Researcher: The target is a bacterial GNAT family acetyltransferase: MYRADGDTSTVLGAFDAERLVGTVMVGHDGHRGWVYYLAVDDRMRGTGLGQRMMAAAEDWLRANGVVKVQLMVRSGNDLVLGFYEHLGYEDANVQVRSKWLIQPTN

The starting nanobody, numbered sequentially along its chain, is: QVQLQESGGGLVQPGGSLRLSCAASGDISGFLRMGWYRQSPGKQRELVATIYDGNIISHVYSVKGRFTISRENAKNAWYLQMNSLKPEDTGVYYCHALFYDGADSWGQGTQVTVSS

Predicted starting complex, target first:
Amino acid sequence: MYRADGDTSTVLGAFDAERLVGTVMVGHDGHRGWVYYLAVDDRMRGTGLGQRMMAAAEDWLRANGVVKVQLMVRSGNDLVLGFYEHLGYEDANVQVRSKWLIQPTN
Amino acid sequence: QVQLQESGGGLVQPGGSLRLSCAASGDISGFLRMGWYRQSPGKQRELVATIYDGNIISHVYSVKGRFTISRENAKNAWYLQMNSLKPEDTGVYYCHALFYDGADSWGQGTQVTVSS
């Protein structure tokens, strides 16, 4: 098996000609894979680009030996939840808790 | 079964450019990704750049900004444009295709030598 690069994370970019129209940030922590961010240009809605970008991120994770991928969705975003559910992502039945170790300097 | 053939390698001076081509023969239905890899003698093949179905692209850090991977759908061909070449870019360059069903194929390789 040939690995993509050996980094713990990467950003994949989708291009229409030379124009960047999508990005996905994907990584792993030695245990699980994570999709941190998926953004698709509004002009590419309905083209299946988001699905193809998730497929590429999952392939990257498989190439890095990851067997399970996770992600987080902001509460109340049913449209985005539906998108991931269509791709086979399930509710992990957990709640995320966070703590600032250093207060942000907005 | 897809067969891949690389071309465009050669000898070039530091700072020069080369354009590698990877031509596929056969049915590319179900194509997931093409990767360009390189190998120096005595070292493992290392990924250089990847292009997925949907024109989703990644380059490794050491070549970012200098190399560009692209696809010509009408010709079943992929390219690696290599600019600002350095001696450390020397090696045999291979293309590799992966399909959604897990099938894969490697090309035979093309030599790139960057020397003054």

Every structure and binding outcome here is computed rather than measured.

The first candidate carries p.Tyr100Arg in CDR3, where the tyrosine grazes target Ala55. Does this weaken binding?

Modeller: No, binding is predicted to strengthen, and this becomes the incumbent. Arg100 has no steady contact with the target. Elsewhere, binder Ser58 settles against target Leu12, while binder Leu32 eases off target Asp59. The benefit may be indirect.

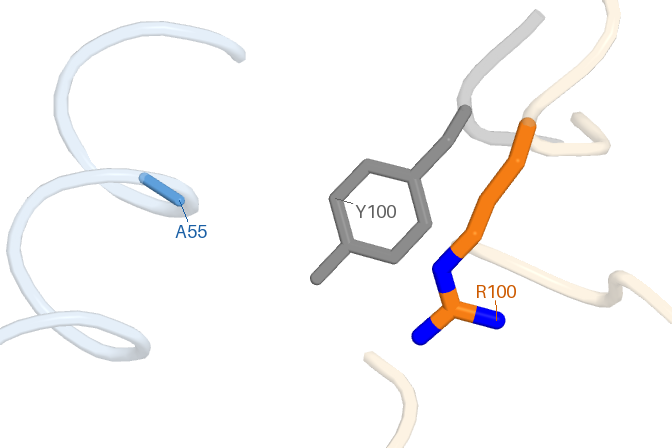
Close-up of p.Tyr100Arg with target Ala55, showing the old side chain in gray, the new one in orange and the target in blue. Dashes in these pictures mark polar contacts in a single prediction; the description keeps to bonds found in a majority of the models.

Researcher: Take p.Tyr52His with p.Ile57Leu in CDR2. Tyr52 lies against target Ala56 and Asp59, hydrogen bonding to Asp59 and the backbone of Ala56 and Trp60. Ile57 rests on target Phe15 and pairs backbones with Gly13. Is the effect positive, negative or null?

Modeller: Strongly negative in the prediction, with no reliable placement of the binder. Histidine's shorter reach or leucine's different branching could be responsible.

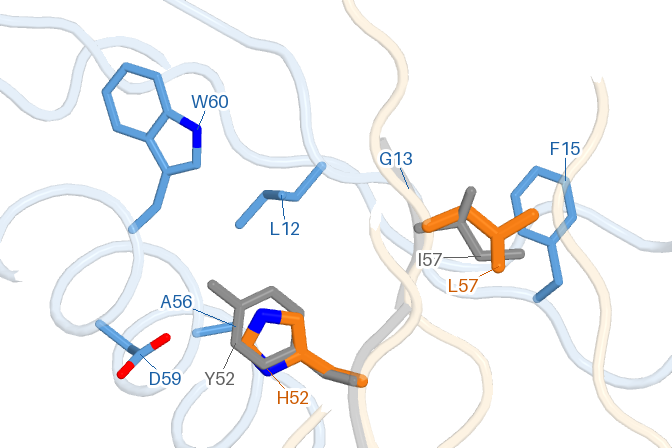
p.Tyr52His and p.Ile57Leu overlaid on the incumbent's pose, with target Gly13, Phe15, Ala56 and Asp59.

Researcher: In CDR1, Arg33 forms a salt bridge with target Asp59. What happens with p.Arg33His?

Modeller: Binding probably deteriorates. His33 makes no lasting contact, the pose shifts, and binder Tyr52 loses its hydrogen bond to target Asp59. Binder Asp53 and Asn55 now engage target Arg52, but that apparently cannot make up for losing a long, positively charged side chain.

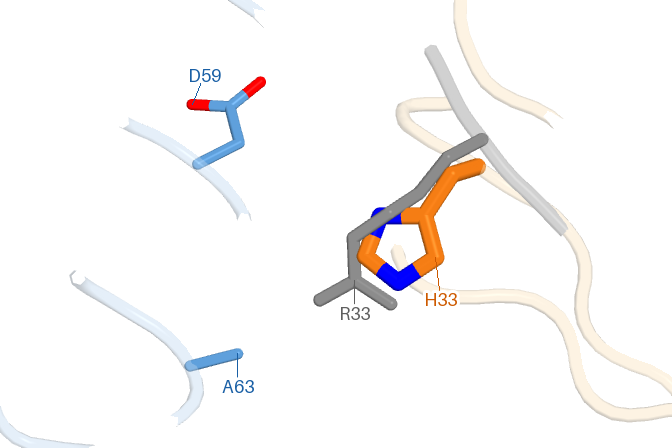
p.Arg33His with target Asp59 and Ala63.

Researcher: Consider p.Leu32Ala, p.Asn55Arg and p.Ile57Pro. Leu32 brushes target Asp59, Asn55 hydrogen bonds to the backbone of target Phe15, and Ile57 holds target Gly13 and Phe15. Should this combination be avoided?

Modeller: Yes, predicted binding drops sharply, and no dependable complex emerges. Proline lacks the amide hydrogen used in strand pairing, which makes it a suspect, though the three replacements aren't separated.

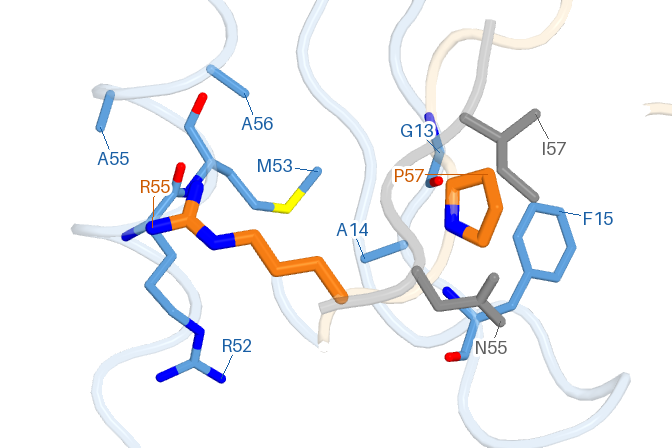
p.Asn55Arg and p.Ile57Pro overlaid on the incumbent's pose, with target Gly13, Ala14 and Phe15.

Researcher: Does p.Tyr52Leu alone, changing the residue against the target's Ala56 and Asp59, make a weaker binder?

Modeller: Yes, far weaker by prediction, with the docking left uncertain. Leucine is hydrophobic but has neither the flat ring nor the hydroxyl, so tyrosine's particular fit against this helix seems to matter.

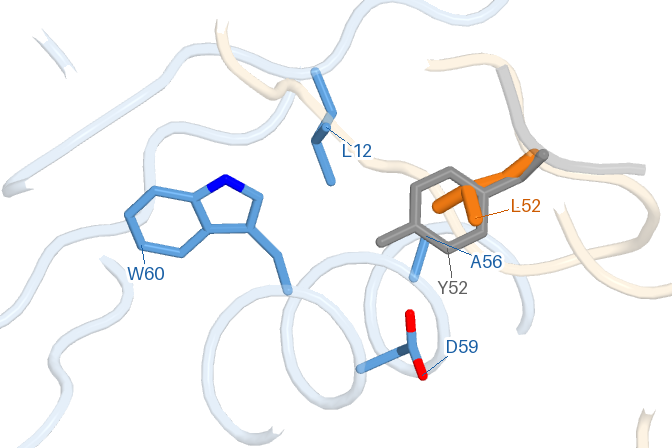
p.Tyr52Leu overlaid on the incumbent's pose, with target Ala56, Asp59 and Trp60.

Researcher: Another candidate combines p.Tyr52Trp, p.Ile56Gln and p.Ser58Val. Tyr52 meets that helix, Ile56 nestles among target Ala14, Arg52, Met53 and Ala56, and Ser58 touches target Leu12. Is the effect positive, negative or null?

Modeller: The computed effect is heavily negative, without a trustworthy pose. Tryptophan adds bulk, glutamine puts a polar group in a largely hydrophobic patch, and valine removes a hydroxyl. Any could contribute.

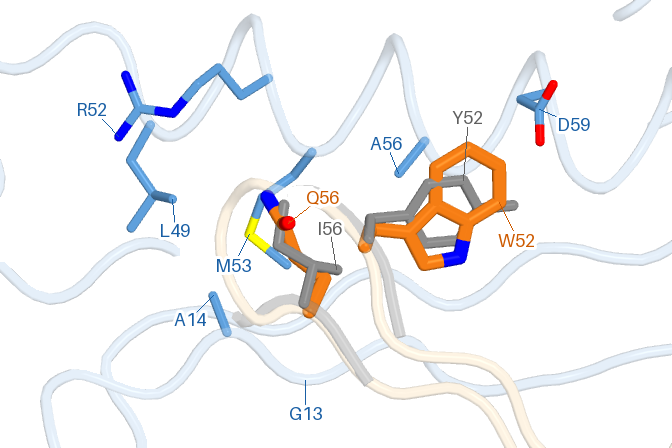
p.Tyr52Trp and p.Ile56Gln overlaid on the incumbent's pose, with target Ala14, Met53, Ala56 and Asp59.

Researcher: What happens with p.Tyr52His, p.Ile57Tyr and p.Ser58Leu, whose original residues contact the target's helix, Phe15 and Leu12 respectively?

Modeller: Binding probably deteriorates a great deal, and the model cannot settle on an arrangement. Three contact residues change together, so none can be singled out.

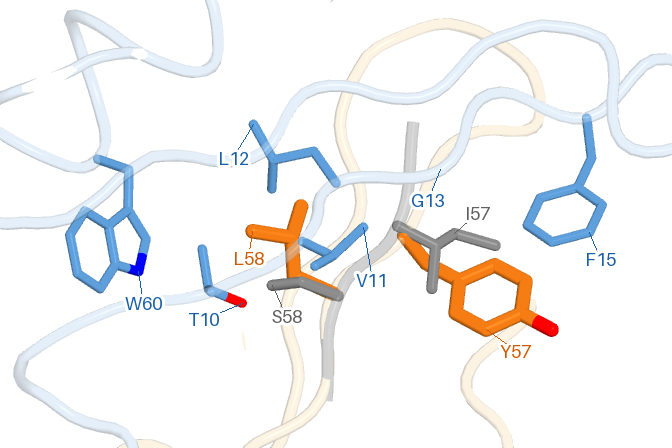
p.Ser58Leu and p.Ile57Tyr overlaid on the incumbent's pose, with target Leu12, Gly13 and Phe15.

Researcher: Should p.Ser58Leu be avoided on its own, given that the serine sits against target Leu12?

Modeller: Yes, it alone cuts predicted binding severely and leaves the pose in doubt. Leucine beside leucine sounds compatible, but there may be room only for a small side chain along this strand.

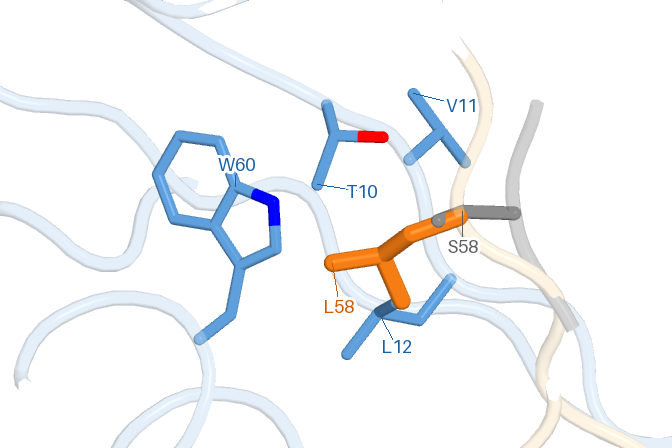
p.Ser58Leu overlaid on the incumbent's pose, with target Thr10, Val11, Leu12 and Trp60.

Researcher: Neither Gly30 in CDR1 nor Asp53 in CDR2 steadily touches the target. Do p.Gly30Asn and p.Asp53Pro together weaken binding?

Modeller: No, the prediction is stronger binding, and both enter the incumbent. Neither new residue makes steady contact either, so contacts don't explain the gain. Replacing glycine and introducing proline might both restrain the loops.

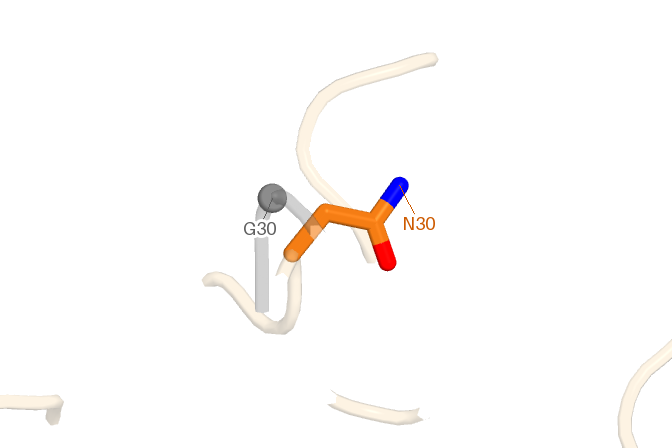
p.Gly30Asn, with no target residue close enough to be drawn.

Researcher: Now take p.Tyr52Ile, p.Ile57Leu and p.His59Ser. Tyr52 contacts target Ala56 and Asp59, Ile57 holds target Gly13 and Phe15, and binder His59 skims target Thr10. Is the effect positive, negative or null?

Modeller: Very negative, as modelled, and no convincing complex forms. Losing the tyrosine could suffice, as it did with leucine, but the other replacements may add to the damage.

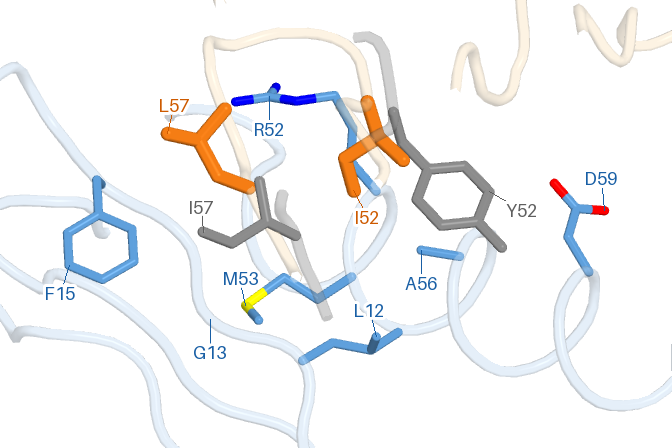
p.Ile57Leu and p.Tyr52Ile with target Gly13, Phe15, Ala56 and Asp59.

Researcher: Leu32 in CDR1 now has no steady contact with the target. What happens with p.Leu32Arg?

Modeller: Binding probably improves, and this is the new incumbent. Arg32 forms a salt bridge with target Asp59, alongside binder Arg33, so a second positive charge appears to suit that acidic spot. Binder Ile56 gains contact with target Ala56. Binder Tyr52 gives up its hydrogen bond to target Asp59, suggesting that bond is dispensable here.

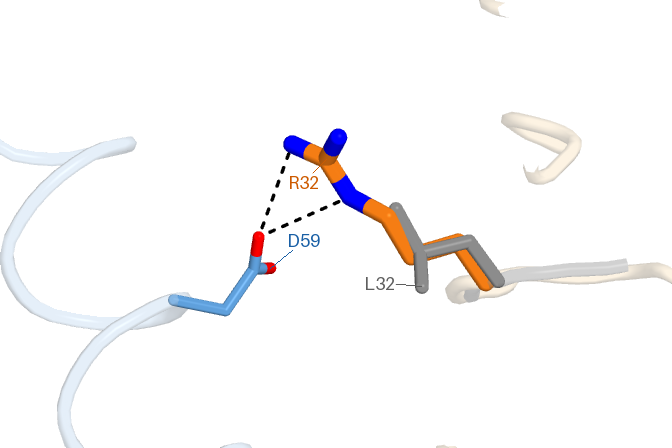
p.Leu32Arg with target Asp59.

Researcher: Should p.Ser58Thr, p.Leu98Phe and p.Asp104Glu be avoided? Ser58 lies against target Thr10 and Leu12, while the two CDR3 residues make no regular contact.

Modeller: No, together they boost predicted binding, and all three join the incumbent. Thr58 keeps serine's contacts and adds hydrogen bonds to target Thr10 and the Val11 backbone. Binder Arg32 also nestles against target Asp59, while Phe98 and Glu104 still lack steady contact. Threonine, small and bearing a hydroxyl, is a plausible contributor, but it isn't isolated.

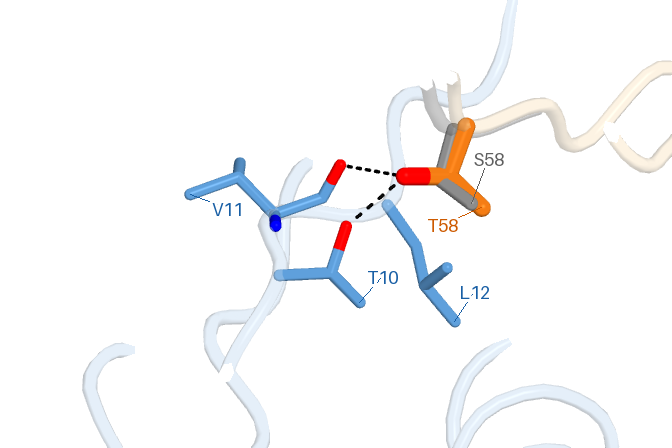
p.Ser58Thr with target Thr10, Val11 and Leu12.

Researcher: Does p.Ile57Glu make a weaker binder? The isoleucine leans on target Phe15 and pairs backbones with Gly13.

Modeller: Yes, it is expected to be much weaker. The binder adopts a different pose, with Glu57 only grazing target Phe15 and Asp16. A carboxylate is probably a poor substitute for a hydrophobic group against that aromatic ring.

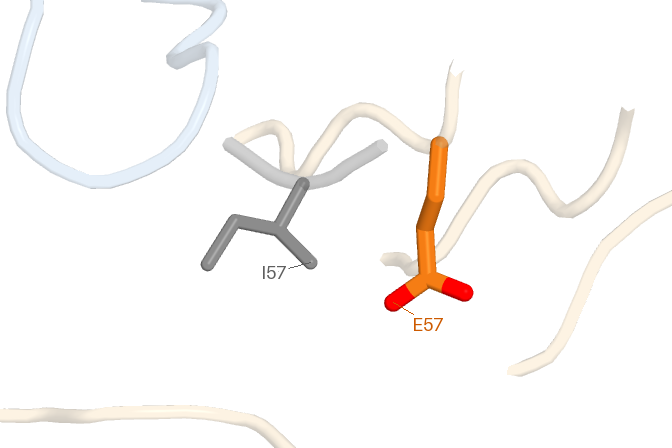
p.Ile57Glu with the earlier binder overlaid on the candidate's pose and no target residue close enough to be drawn.

Researcher: Consider p.Asn55Gly with p.Thr58Ser. Asn55 lies on target Phe15 and bonds to its backbone, while Thr58 engages target Thr10, Val11 and Leu12. Is the effect positive, negative or null?

Modeller: Markedly negative in the prediction. Gly55 only skims target Gly13 to Phe15, and Ser58 keeps just target Leu12. New contacts from binder framework residues Leu47 and Tyr61 don't compensate. Earlier incumbents tolerated serine, so I suspect the flexible glycine more, although both sites lose hydrogen bonds.

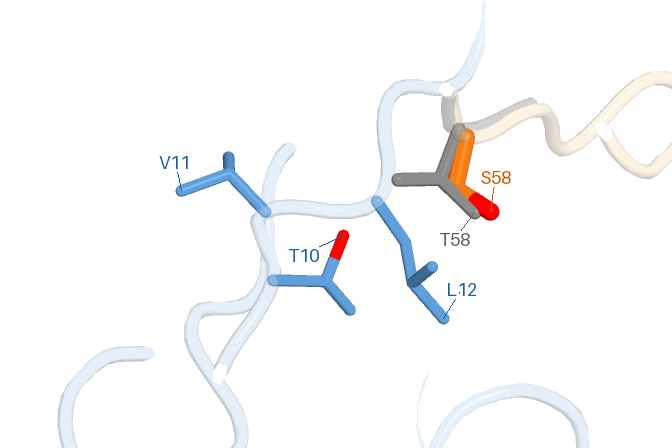
p.Thr58Ser with target Thr10, Val11 and Leu12.

Researcher: Arg33 presses against target Asp59 as well as forming the salt bridge. What happens with p.Arg33Val?

Modeller: Binding probably deteriorates badly, with no credible pose. Valine has neither the charge nor the reach, and binder Arg32 apparently cannot stand in for its neighbour.

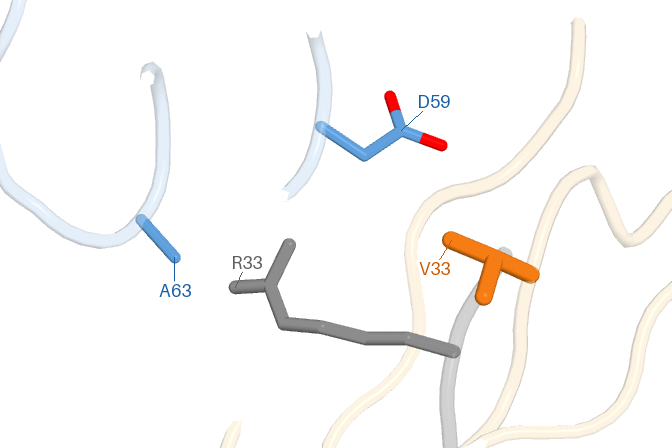
p.Arg33Val with target Asp59 and Ala63.

Researcher: Should p.Arg33Tyr, at that same partner of target Asp59, be avoided?

Modeller: Yes, computed binding falls steeply. Tyr33 rests on target Ala63 instead, and binder Arg32 loses its close packing against target Asp59. Histidine, valine and tyrosine all fall short, which points to a need for positive charge on a long side chain.

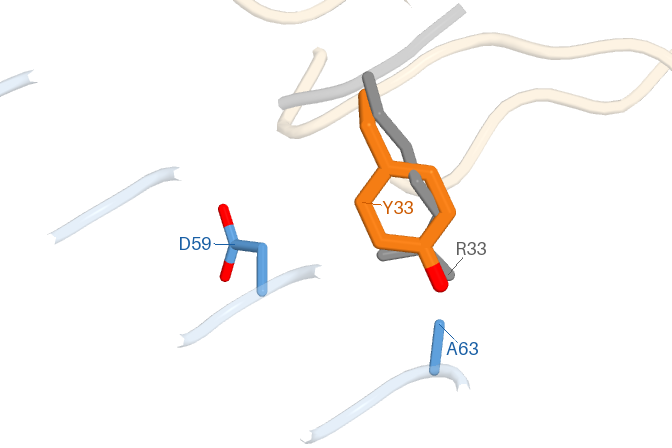
p.Arg33Tyr with target Asp59 and Ala63.

Researcher: Do p.Asn55Trp and p.Thr58Phe weaken binding? The original residues hydrogen bond to target Phe15 and to target Thr10 and Val11, respectively.

Modeller: Yes, greatly, according to the model, which finds no secure placement. Both replace compact polar groups with large rings. Crowding at position 58 would match the leucine result, but tryptophan's share is unknown.

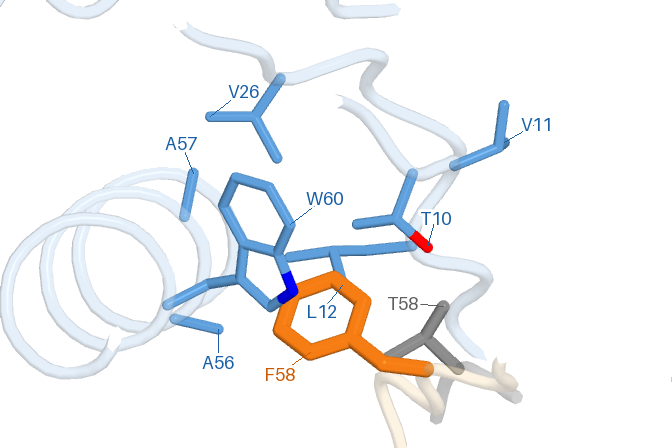
p.Thr58Phe overlaid on the incumbent's pose, with target Thr10, Val11, Leu12 and Trp60.

Researcher: Is p.Ile57Asp, again at the residue holding target Gly13 and Phe15, positive, negative or null?

Modeller: Strongly negative by prediction, with the binding mode unresolved. Like glutamate, aspartate puts charge against the target's phenylalanine, and it is also less suited to a strand than isoleucine.

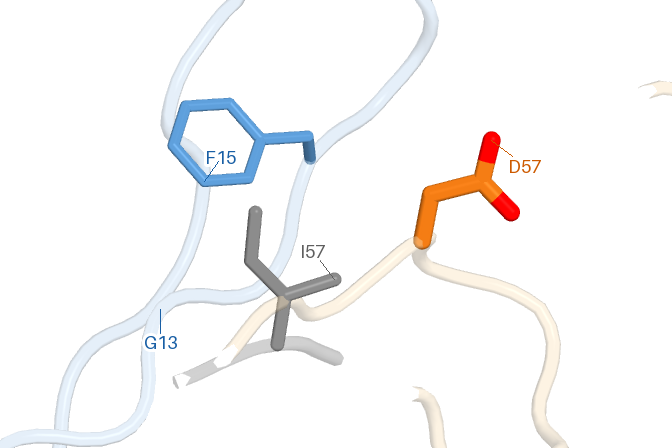
p.Ile57Asp overlaid on the incumbent's pose, with target Gly13 and Phe15.

Researcher: Which design comes out best overall?

Modeller: The incumbent carrying p.Gly30Asn, p.Leu32Arg, p.Asp53Pro, p.Ser58Thr, p.Leu98Phe, p.Tyr100Arg and p.Asp104Glu. It is predicted to bind far better than the starting nanobody, with a confidently modelled interface.

Its sequence is: QVQLQESGGGLVQPGGSLRLSCAASGDISNFRRMGWYRQSPGKQRELVATIYPGNIITHVYSVKGRFTISRENAKNAWYLQMNSLKPEDTGVYYCHAFFRDGAESWGQGTQVTVSS

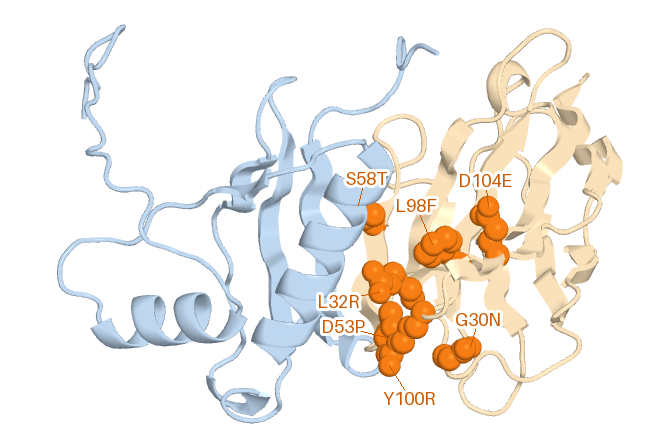
The whole final complex, with the target in pale blue, the binder in pale orange and side chains that differ from the start as orange spheres.

Researcher: What does this target want from a binder?

Modeller: The predictions favor a CDR2 that runs along the target strand from Thr10 to Phe15, with binder Asn55 and Ile57 pairing backbones with target Phe15 and Gly13. They favor hydrophobic isoleucine at binder position 57 against target Phe15, and a small hydroxyl-bearing residue at 58, threonine in the best design. Binder Ile56 fills the patch between the target's strand and helix, though it is never replaced alone, and framework Tyr61 adds a backbone hydrogen bond to target Asp7.

On the helix, they favor binder Tyr52 against target Ala56 and Asp59, with arginines at binder positions 32 and 33 both pairing with that aspartate. They disfavor uncharged residues at binder position 33, acidic ones at 57 and bulky ones at 58. Every candidate that replaces binder Tyr52 or Asn55 is also predicted to bind far worse, although Asn55 only changes alongside other residues.